How one nanobody's changes fare against ATP synthase subunit delta

What is the target, and where does the design begin? The target is subunit delta of ATP synthase from Cytophagales, possibly just one domain of it. This subunit belongs to the stalk that helps hold the rotary enzyme's two halves together. The binder is a nanobody, a single antibody domain that reaches its target mainly through three loops, CDR1, CDR2 and CDR3. Residues are numbered straight along each chain.

The target sequence is: MSELRVASRYAKSLIELAEEKGVLEQVHEDMKLFTSVVSQNRGFQMLLRNPIVKSDKKLAVINGVFKGKVNEMTLAFYNIVARKNRESLLEFIATEFEKQYNLKKGIQRASITSAAPLSAALRQQIGEKLANETGKTIQLEEMIDPSLIGGFVLKVGDKQIDSSVKYSLRKLKNNFKDNSYINKL

The starting nanobody is: QVQLVETGGGLVQPGGSLRLSCAASGFIFSHYGAGWARQVPGKGLEWVSYIDVLDNIEYQDSVKGRFTISRDNAKSTVYLQMNSLKPEDTAVYYCATSHFGPKRPGRVDSWGQGTQVTVSS

Predicted structure:
């Protein structure tokens, strides 16, 4: 998709500039905030995608939401994208930023789906096992699916499951004492 | 270290009130939505209330008018005021933060340890 390629280039440029200026972590948090706002506010998402609304009006809304809440570089970046009439790409740029940031920092995202929140001890144990097996920093997301009969499903990327991770998953499954659905991890 | 710590649970008689608090640390709290879920004995986990990053609030139908969620970003804390408590409100209440919002109730970035609320005579 040509939009993905453009979004990827914007994300790369922002990461490089933010790192050069010593504000990468602040800009990363700002881009996560953008994702939160757009995912939680359909009206804002629809505004950014609407080709009839003029860019100056879209930019006024962007400034109204984010000015005073994000780093100056982040806000200037939003302004640059808006001046190119590319506001609809901002949500994809934020997604690409997160992907490229995680790759740069050696961060492996993982998700676990269960019928109820895990105990703090089990959560820590899973995180430590994954970190040891992958050699990466683990960002663990917890998802609740009330329709699960029992157990849990662990997903670690699409293609980075090895025999060490599988062994650890069997041990964790036994600790639940329930049936579980283990996705191909 | 990301941490969510709930306080304020306990035993209360029907019709009583409790106020739950959840203190967050280790991340920028104001950048996340925050809320409460509960695990009712025999019924599994359900969302109770959520407040997003723009302060939009949602409640489960069974608690509307009785429960009030609020947040104080300066204190990195989310609250749940629970009034007119009923025996069916008995549950473990969990604090949660998320950047996906209430329309995706299974997606959570961080969970607390939970606090017991028991409503009985």
């Amino acid at each position: 998709m040509s939009e993905l390629r453009v979004a990827s280039r914007y994300a790369k440029s922002l990461i490089e500039l933010a790192e050069e200026k010593g504000v990468l972590e602040q800009v990363h948090e700002d881009m996560k905030l953008f994702t939160s706002v757009v995912s939680q506010n359909r009206g804002f998402q629809m505004l950014l995608r609407n080709p009839i609304v003029k860019s100056d009006k879209k930019l006024a809304v962007i400034n109204g939401v984010f000015k005073g809440k994000v780093n100056e570089m982040t806000l200037a970046f939003y302004n640059i994208v808006a001046r190119k009439n590319r506001e609809s790409l901002l949500e994809f740029i934020a997604t690409e930023f997160e992907k490229q940031y995680n790759l740069k920092k050696g961060i492996q995202r993982a998700s676990i789906t269960s019928a109820a929140p895990l105990s703090a001890a089990l959560r820590q144990q899973i995180g430590e096992k994954l970190a040891n097996e992958t050699g990466k920093t683990i960002q663990l997301e917890e998802m609740i699916d009330p329709s699960l009969i029992g157990g849990f499903v662990l997903k670690v990327g699409d293609k980075q499951i090895d025999s060490s991770v599988k062994y650890s998953l069997r041990k964790l499954k036994n600790n639940f004492k329930d049936n579980s659905y283990i996705n191909k991890l | 270290q990301v941490q969510l710590v709930e306080t304020g649970g306990g035993l209360v008689q029907p019709g009583g009130s409790l106020r739950l608090s959840c203190a967050a640390s280790g991340f920028i709290f104001s950048h996340y939505g925050a809320g409460w879920a509960r695990q009712v004995p025999g019924k599994g986990l359900e969302w109770v209330s959520y407040i997003d990053v723009l302060d939009n609030i949602e409640y489960q139908d069974s608690v509307k008018g009785r429960f009030t969620i609020s947040r104080d970003n300066a204190k990195s804390t989310v609250y749940l005021q629970m009034n007119s408590l009923k025996p069916e409100d008995t549950a473990v209440y969990y604090c949660a933060t998320s950047h996906f919002g209430p329309k995706r109730p299974g997606r959570v970035d961080s969970w607390g340890q939970g606090t017991q609320v028991t409503v009985s005579s």

How does the starting design sit? Its predicted placement is too uncertain to say which residues touch which, so it offers no reliable contacts to build on. Every verdict on binding here is inferred from modelled structures; nothing was measured. Each design below alters the template, meaning the best design so far, which at first is the starting nanobody.

How does F100H, a change in the middle of CDR3, alter binding to the target? In the template, Phe100 has no dependable contacts, because the pose is unsettled. The prediction is that binding stays about as it was, so the template stands. His100 has no reliable placement either. Swapping a large greasy ring for a smaller, more polar one does not, by itself, seem to settle the loop.

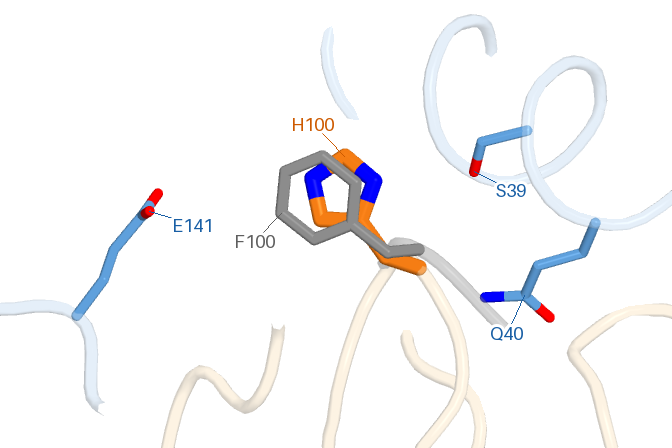
F100H, with the old side chain in gray, the new one in orange and the target's Ser39, Gln40 and Glu141 in blue. The close-ups each come from a single predicted structure, whose polar contacts are dashed; the text goes by what most predictions agree on, which may be fewer bonds.

Does R107V, near the end of CDR3, affect how the binder binds? Arg107 also starts without a contact that can be trusted. It does seem to matter: binding is predicted to weaken, and the template is kept. Val107 has no settled pose, so contacts cannot explain the result. The change does remove a positive charge, and the target carries acidic residues such as Glu141 and Glu142, so a lost attraction is one possible reason.

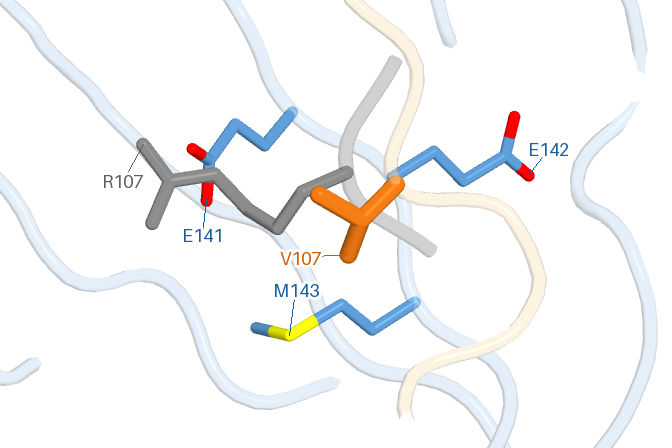
R107V, with the old binder laid onto the new pose and the target's Glu141, Glu142 and Met143 drawn.

How does V108P, one position further along CDR3, compare with the template? Val108 has no clear partner in the starting pose. The new design probably underperforms the template, which is therefore retained. Pro108 gives no trustworthy contacts to inspect. Proline stiffens a chain and removes a hydrogen-bonding group from its backbone, and either effect could plausibly hurt here.

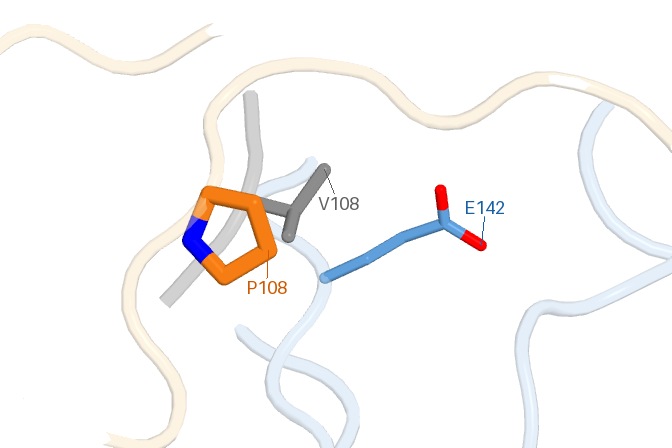
V108P, with the target's Glu142 drawn.

What happens to binding when F100H is combined with D109L, at the far end of CDR3? Neither Phe100 nor Asp109 has a dependable contact in the template. Together, the two changes are predicted to improve binding, and this design becomes the template. His100 now lightly brushes the target's Ser39 and Gln40, while the backbone of Leu109 hydrogen-bonds to Arg123. Since F100H alone changed little, D109L seems to be needed, perhaps because a greasy residue suits this spot better than a charged one. Whether it would work without His100 is untested.

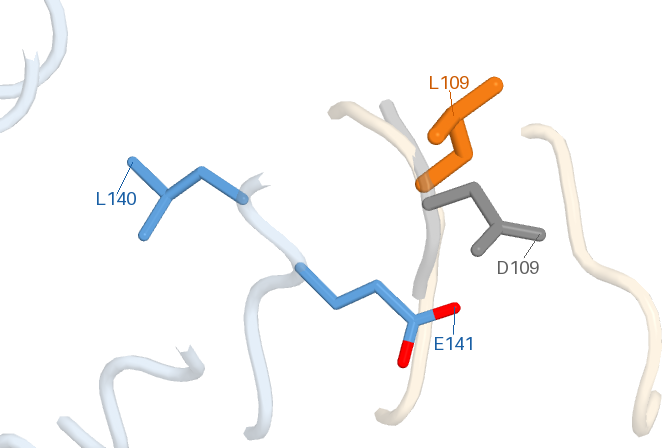
F100H with D109L, a close-up at position 109 with the target's Leu140 and Glu141 drawn.

Does E58D, in CDR2, affect binding? Glu58 has no steady contact with the target. It doesn't appear to: predicted binding is about the same, and the template stays. Asp58 makes no steady contact either. Elsewhere, the backbones of His31 and Ser98 gain hydrogen bonds to Ser36 and Gln40, while Val53 loses its packing on Leu33. The change keeps the negative charge and only shortens the side chain, which fits a quiet result.

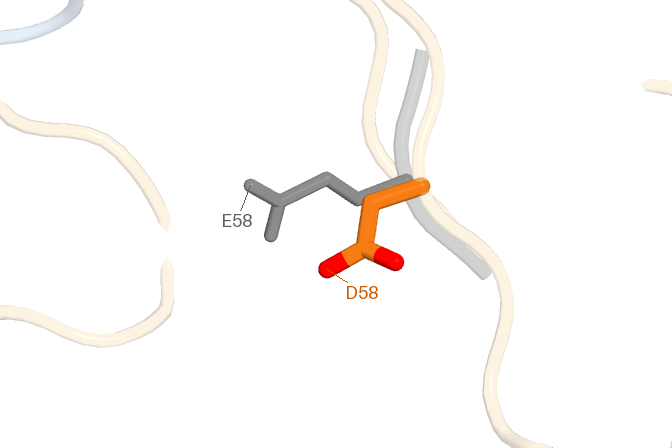
E58D, where no target residue is close enough to be drawn.

How does P105S, in the second half of CDR3, measure up against the template? Pro105 only grazes the target's Ile144. The new design probably outperforms the template and replaces it. Ser105 itself does little more than graze Met143. The gains lie elsewhere in the loop: the side chains of His99 and Arg104 hydrogen-bond to the backbones of Lys32 and Ser39, and His99 also rests against Thr35. Serine is less rigid than proline, so the loop may be freer to settle.

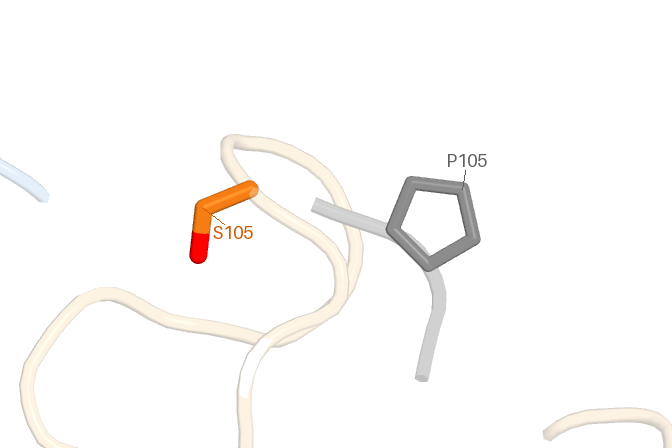
P105S, with the old binder laid onto the new pose and no target residue close enough to be drawn.

How does V53T, in CDR2, change binding? Val53 nestles against Leu33 and Val37, two greasy residues on the target's helices. The change is predicted to erode binding, so the template is unchanged. Thr53 still rests on Leu33, and its backbone gains a hydrogen bond to Gln40, but the contact with Val37 goes. His31 picks up a bond to the backbone of Glu29, while His99 loses its hold on Lys32, Thr35 and Ser36. Threonine is close to valine in size but more polar, probably a poorer match for a greasy patch.

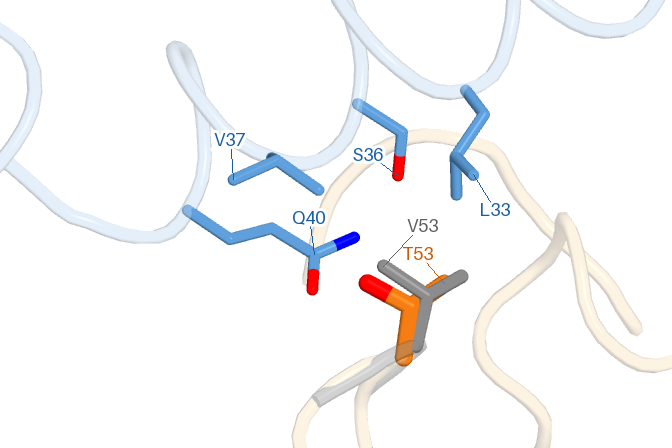
V53T, with the target's Leu33, Ser36, Val37 and Gln40 drawn.

Does S105D, at the CDR3 position where serine replaced proline, affect binding? Ser105 has only a glancing contact with Met143. It doesn't seem to: the design is predicted to bind about as well as the template, which is kept. Asp105 grazes Met143 in the same way, though His99 loses its packing on Thr35. With so little contact at this position, even a new negative charge may have little to act on.

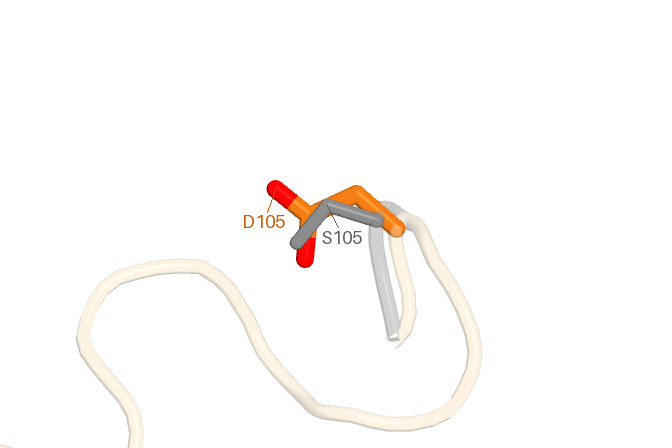
S105D, where no target residue is close enough to be drawn.

How does I28V, in CDR1, compare with the template? Ile28 lies against the target's Glu29. The new design probably matches the template, which stays in place. Val28 keeps the same contact, while His31 gains a hydrogen bond to the backbone of Glu29 and Val53 gains packing on Ser36. Valine is just a slightly smaller greasy residue, so the likeness is unsurprising.

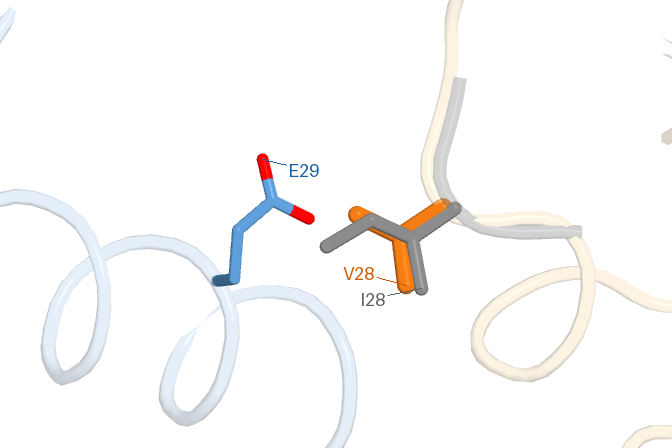
I28V, with the target's Glu29 drawn.

What does L109Y, at the far end of CDR3, do to binding? In the template, the backbone of Leu109 hydrogen-bonds to the target's Arg123. The change is predicted to damage binding badly, and the template is kept. With Tyr109 the pose is no longer dependable, so no new contacts can be read. Tyrosine is much bulkier than leucine, and that bulk may not fit here.

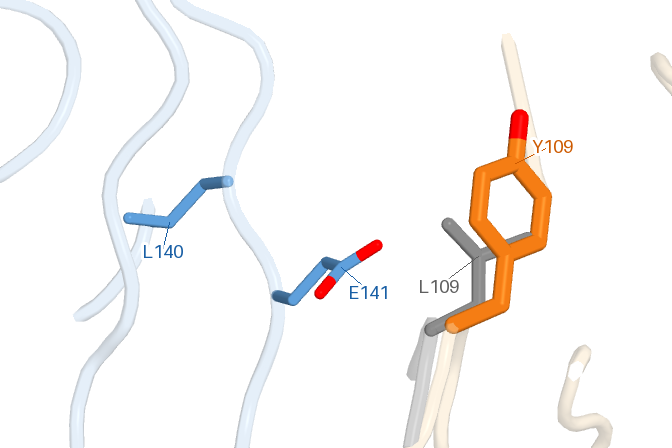
L109Y, with the target's Leu140 and Glu141 drawn.

Does H99L, in CDR3, affect how the binder holds the target? His99 is busy: its side chain hydrogen-bonds to the backbone of Lys32 and packs against Lys32, Thr35 and Ser36, while its own backbone bonds to Ser36 and Gln40. The change does seem to matter: binding is predicted to improve, and this design becomes the template. Leu99 gives up the bond to Lys32 and the backbone bond to Ser36, but keeps all the packing and the backbone bond to Gln40. His31 also bonds to the backbone of Glu29, and Val53 now reaches Ser36. Greasy packing probably counts for more here than the lost polar contacts.

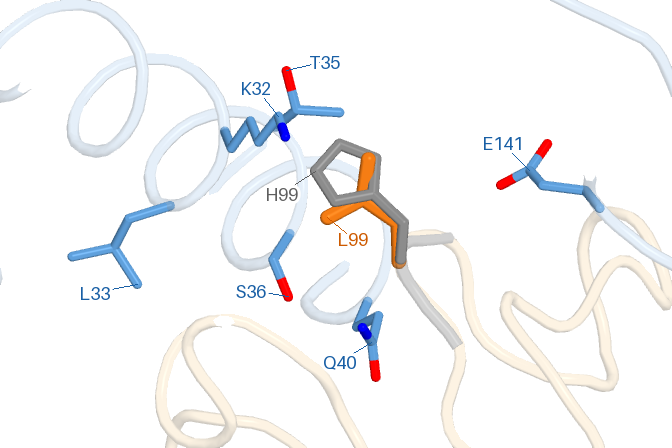
H99L, with the target's Lys32, Leu33, Thr35, Ser36, Gln40 and Glu141 drawn.

How does D55G, in CDR2, compare with the template? Asp55 has no steady contact with the target. The new design probably outperforms the template and takes its place. Gly55 makes no steady contact either, and the one recorded shift is a loss, as His100 no longer packs on Ser39. The contacts therefore don't explain the gain. Glycine removes a charge and loosens the chain, and either might help the loop indirectly.

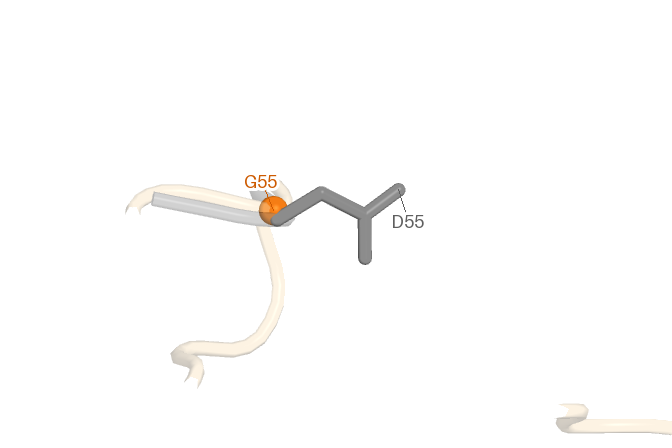
D55G, where no target residue is close enough to be drawn.

How does S30L, in CDR1, change binding? Ser30 only skims the target's Leu33. The change is predicted to erode binding severely, and the template remains. Leu30 finds no steady contact, even with greasy Leu33 nearby. His31 loses its side-chain bond to Glu29 and the backbone of Ser98 loses its bond to Gln40, though the backbone of Leu99 gains one to Ser36. The larger side chain probably disturbs its surroundings without earning a contact of its own.

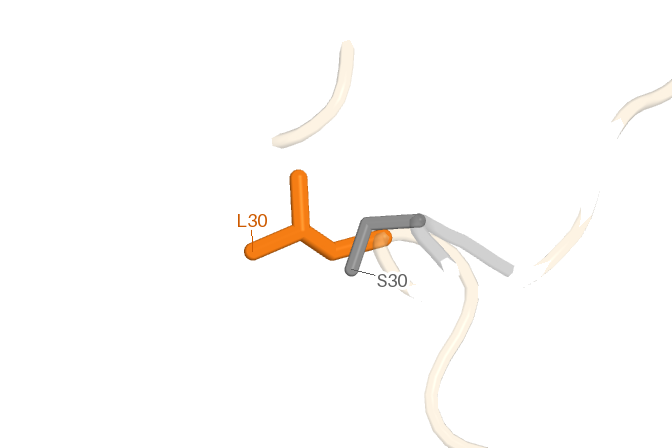
S30L, where no target residue is close enough to be drawn.

Does Y50F, at the start of CDR2, affect binding? Tyr50 both hydrogen-bonds to the target's Gln40 and packs against it. It seems to: binding is predicted to weaken, so the template is retained. Phe50 has only a faint contact with Gln40. The two side chains differ by a single hydroxyl group, so the missing hydrogen bond is the likely cause.

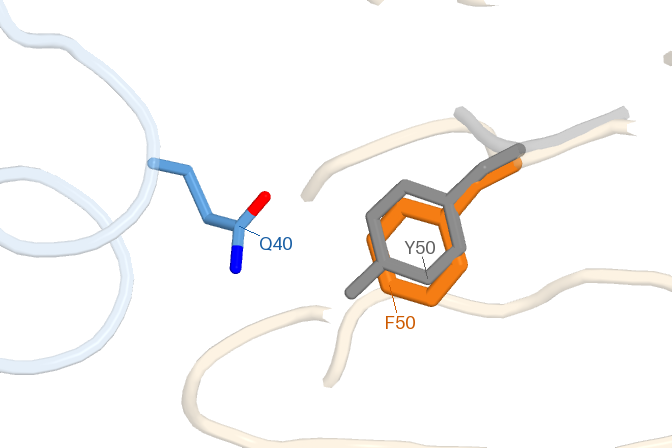
Y50F, with the target's Gln40 drawn.

How does H31Y, in CDR1, compare with the template? The side chain of His31 hydrogen-bonds to Glu29, at both its side chain and its backbone, and packs on Glu29 and Leu33, while its own backbone bonds to Ser36. The new design probably falls short of the template, which stays. Tyr31 keeps the packing and the backbone bond but loses both bonds to Glu29. Tyrosine is aromatic and polar too, but larger, and it seems not to replace what histidine offers this acidic residue.

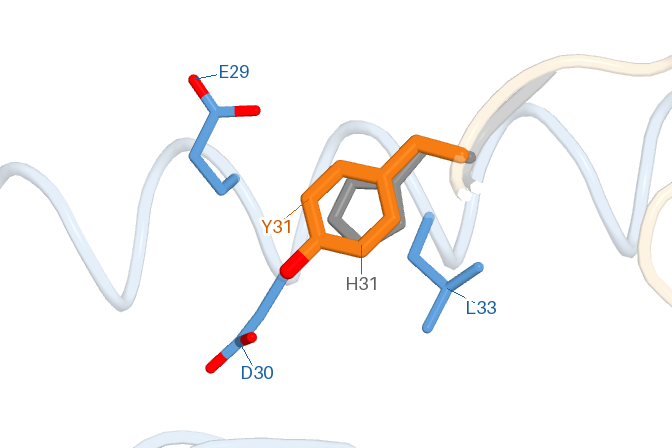
H31Y, with the target's Glu29, Asp30 and Leu33 drawn.

What does I28S, in CDR1, do to binding? Ile28 still packs on the target's Glu29. The change is predicted to erode binding, and the template holds. Ser28 trades that packing for a hydrogen bond to Glu29. Valine kept the packing and changed little, so a greasy side chain seems to be worth more here than a small polar one.

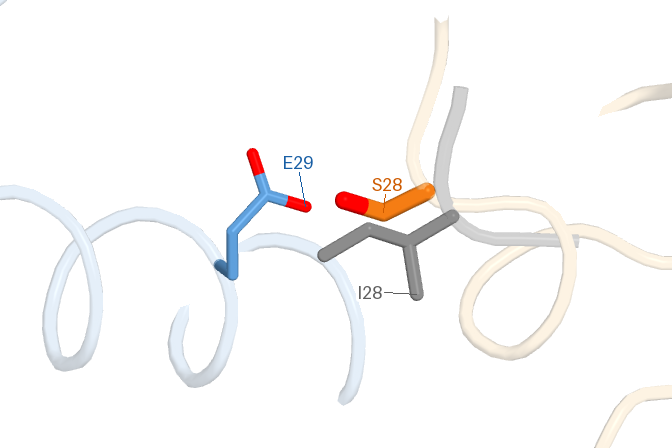
I28S, with the target's Glu29 drawn.

Do L99N and H100N, made together in CDR3, affect binding? Leu99 packs on Lys32, Thr35 and Ser36, with a backbone bond to Gln40, and His100 hydrogen-bonds to Ser39. They seem to, and strongly: binding is predicted to become far weaker, so the template is kept. Asn99 packs only on Ser36, though its backbone bonds to both Ser39 and Gln40. Asn100 keeps the bond to Ser39. Ser98 loses its backbone bond to Gln40, and Arg107 its packing on Glu141. The lost greasy packing at 99 is a likely cause, but the pair was not tested separately.

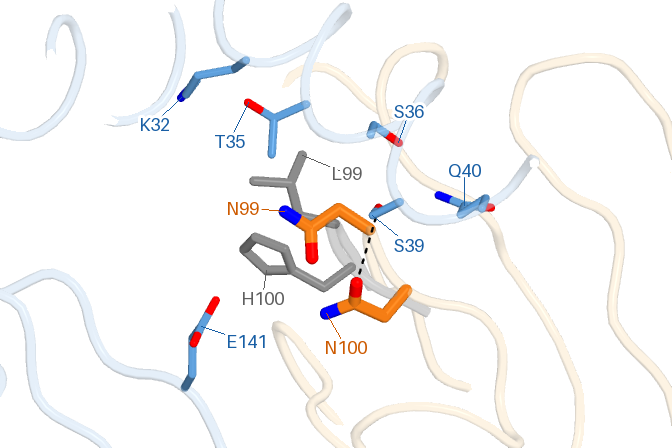
L99N with H100N, with the target's Lys32, Thr35, Ser36, Ser39, Gln40 and Glu141 drawn.

How does D52A, in CDR2, compare with the template? Asp52 packs against the target's Gln40. The new design probably outperforms the template and becomes the new one. Ala52 hardly meets Gln40, but its neighbors do more: the backbone of Val53 bonds to Gln40, Leu54 packs on Val65, and the backbone of Leu99 bonds to Ser36. A smaller, uncharged side chain may let the loop settle closer.

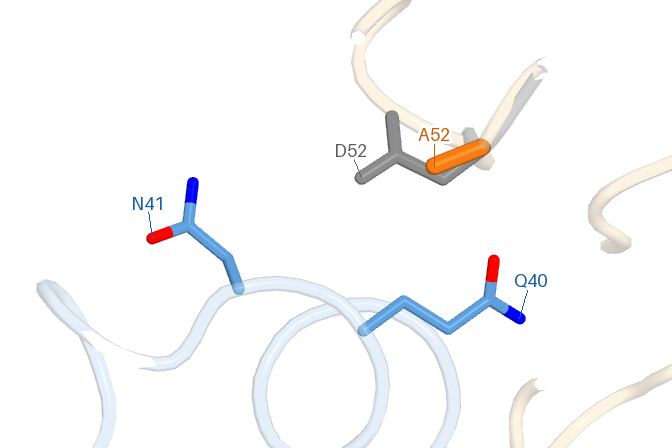
D52A, with the target's Gln40 and Asn41 drawn.

Which design is best overall? It is this last one, which carries F100H, D109L, P105S, H99L, D55G and D52A. It is predicted to bind far better than the starting nanobody, and its modelled pose is confident.

The final sequence is: QVQLVETGGGLVQPGGSLRLSCAASGFIFSHYGAGWARQVPGKGLEWVSYIAVLGNIEYQDSVKGRFTISRDNAKSTVYLQMNSLKPEDTAVYYCATSLHGPKRSGRVLSWGQGTQVTVSS

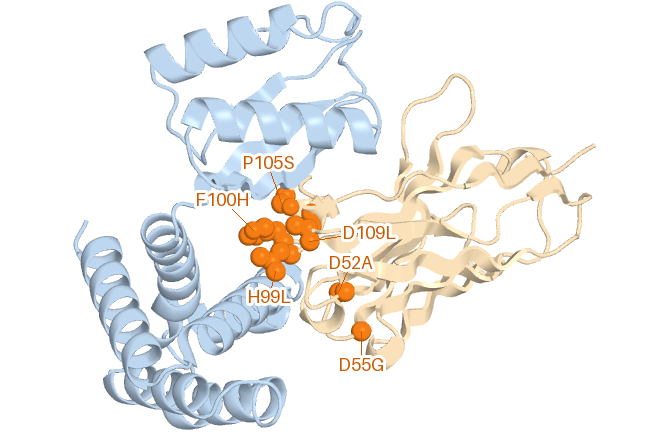
The whole final complex, with the target in pale blue, the binder in pale orange and the side chains that differ from the start as orange spheres.

What does this target want from a binder? The predictions favor a mix of greasy packing and a few well-placed polar contacts, spread over all three loops. In CDR1, position 28 wants a greasy side chain against the target's Glu29: isoleucine and valine rank alike, and serine does worse. His31 is best left alone for its bonds to Glu29, and a bulky residue at position 30 is best avoided.

In CDR2, Tyr50 needs its hydroxyl group for Gln40, and Val53 should stay greasy to sit against the target's helices, where it meets Ser36 and Val37 in the final design. Small, uncharged residues are favored at 52 and 55, though the contacts leave the benefit at 55 unexplained.

In CDR3, leucine at 99 is favored over histidine for packing on Lys32, Thr35 and Ser36. Asparagine looks poor there, with the caution that position 100 changed alongside it. Position 105 prefers serine to proline but tolerates aspartate. Position 109 appears to want leucine: tyrosine does far worse, and the gain over aspartate came together with F100H.

Arg107 and Val108 are also worth keeping. In the final pose, Arg107 forms a salt bridge with Glu141, although it also sits near the like-charged Arg109 of the target, and Val108 pairs backbone to backbone with Glu142. The losses from R107V and V108P fit that picture, but they were predicted before the pose had settled, so the link is tentative.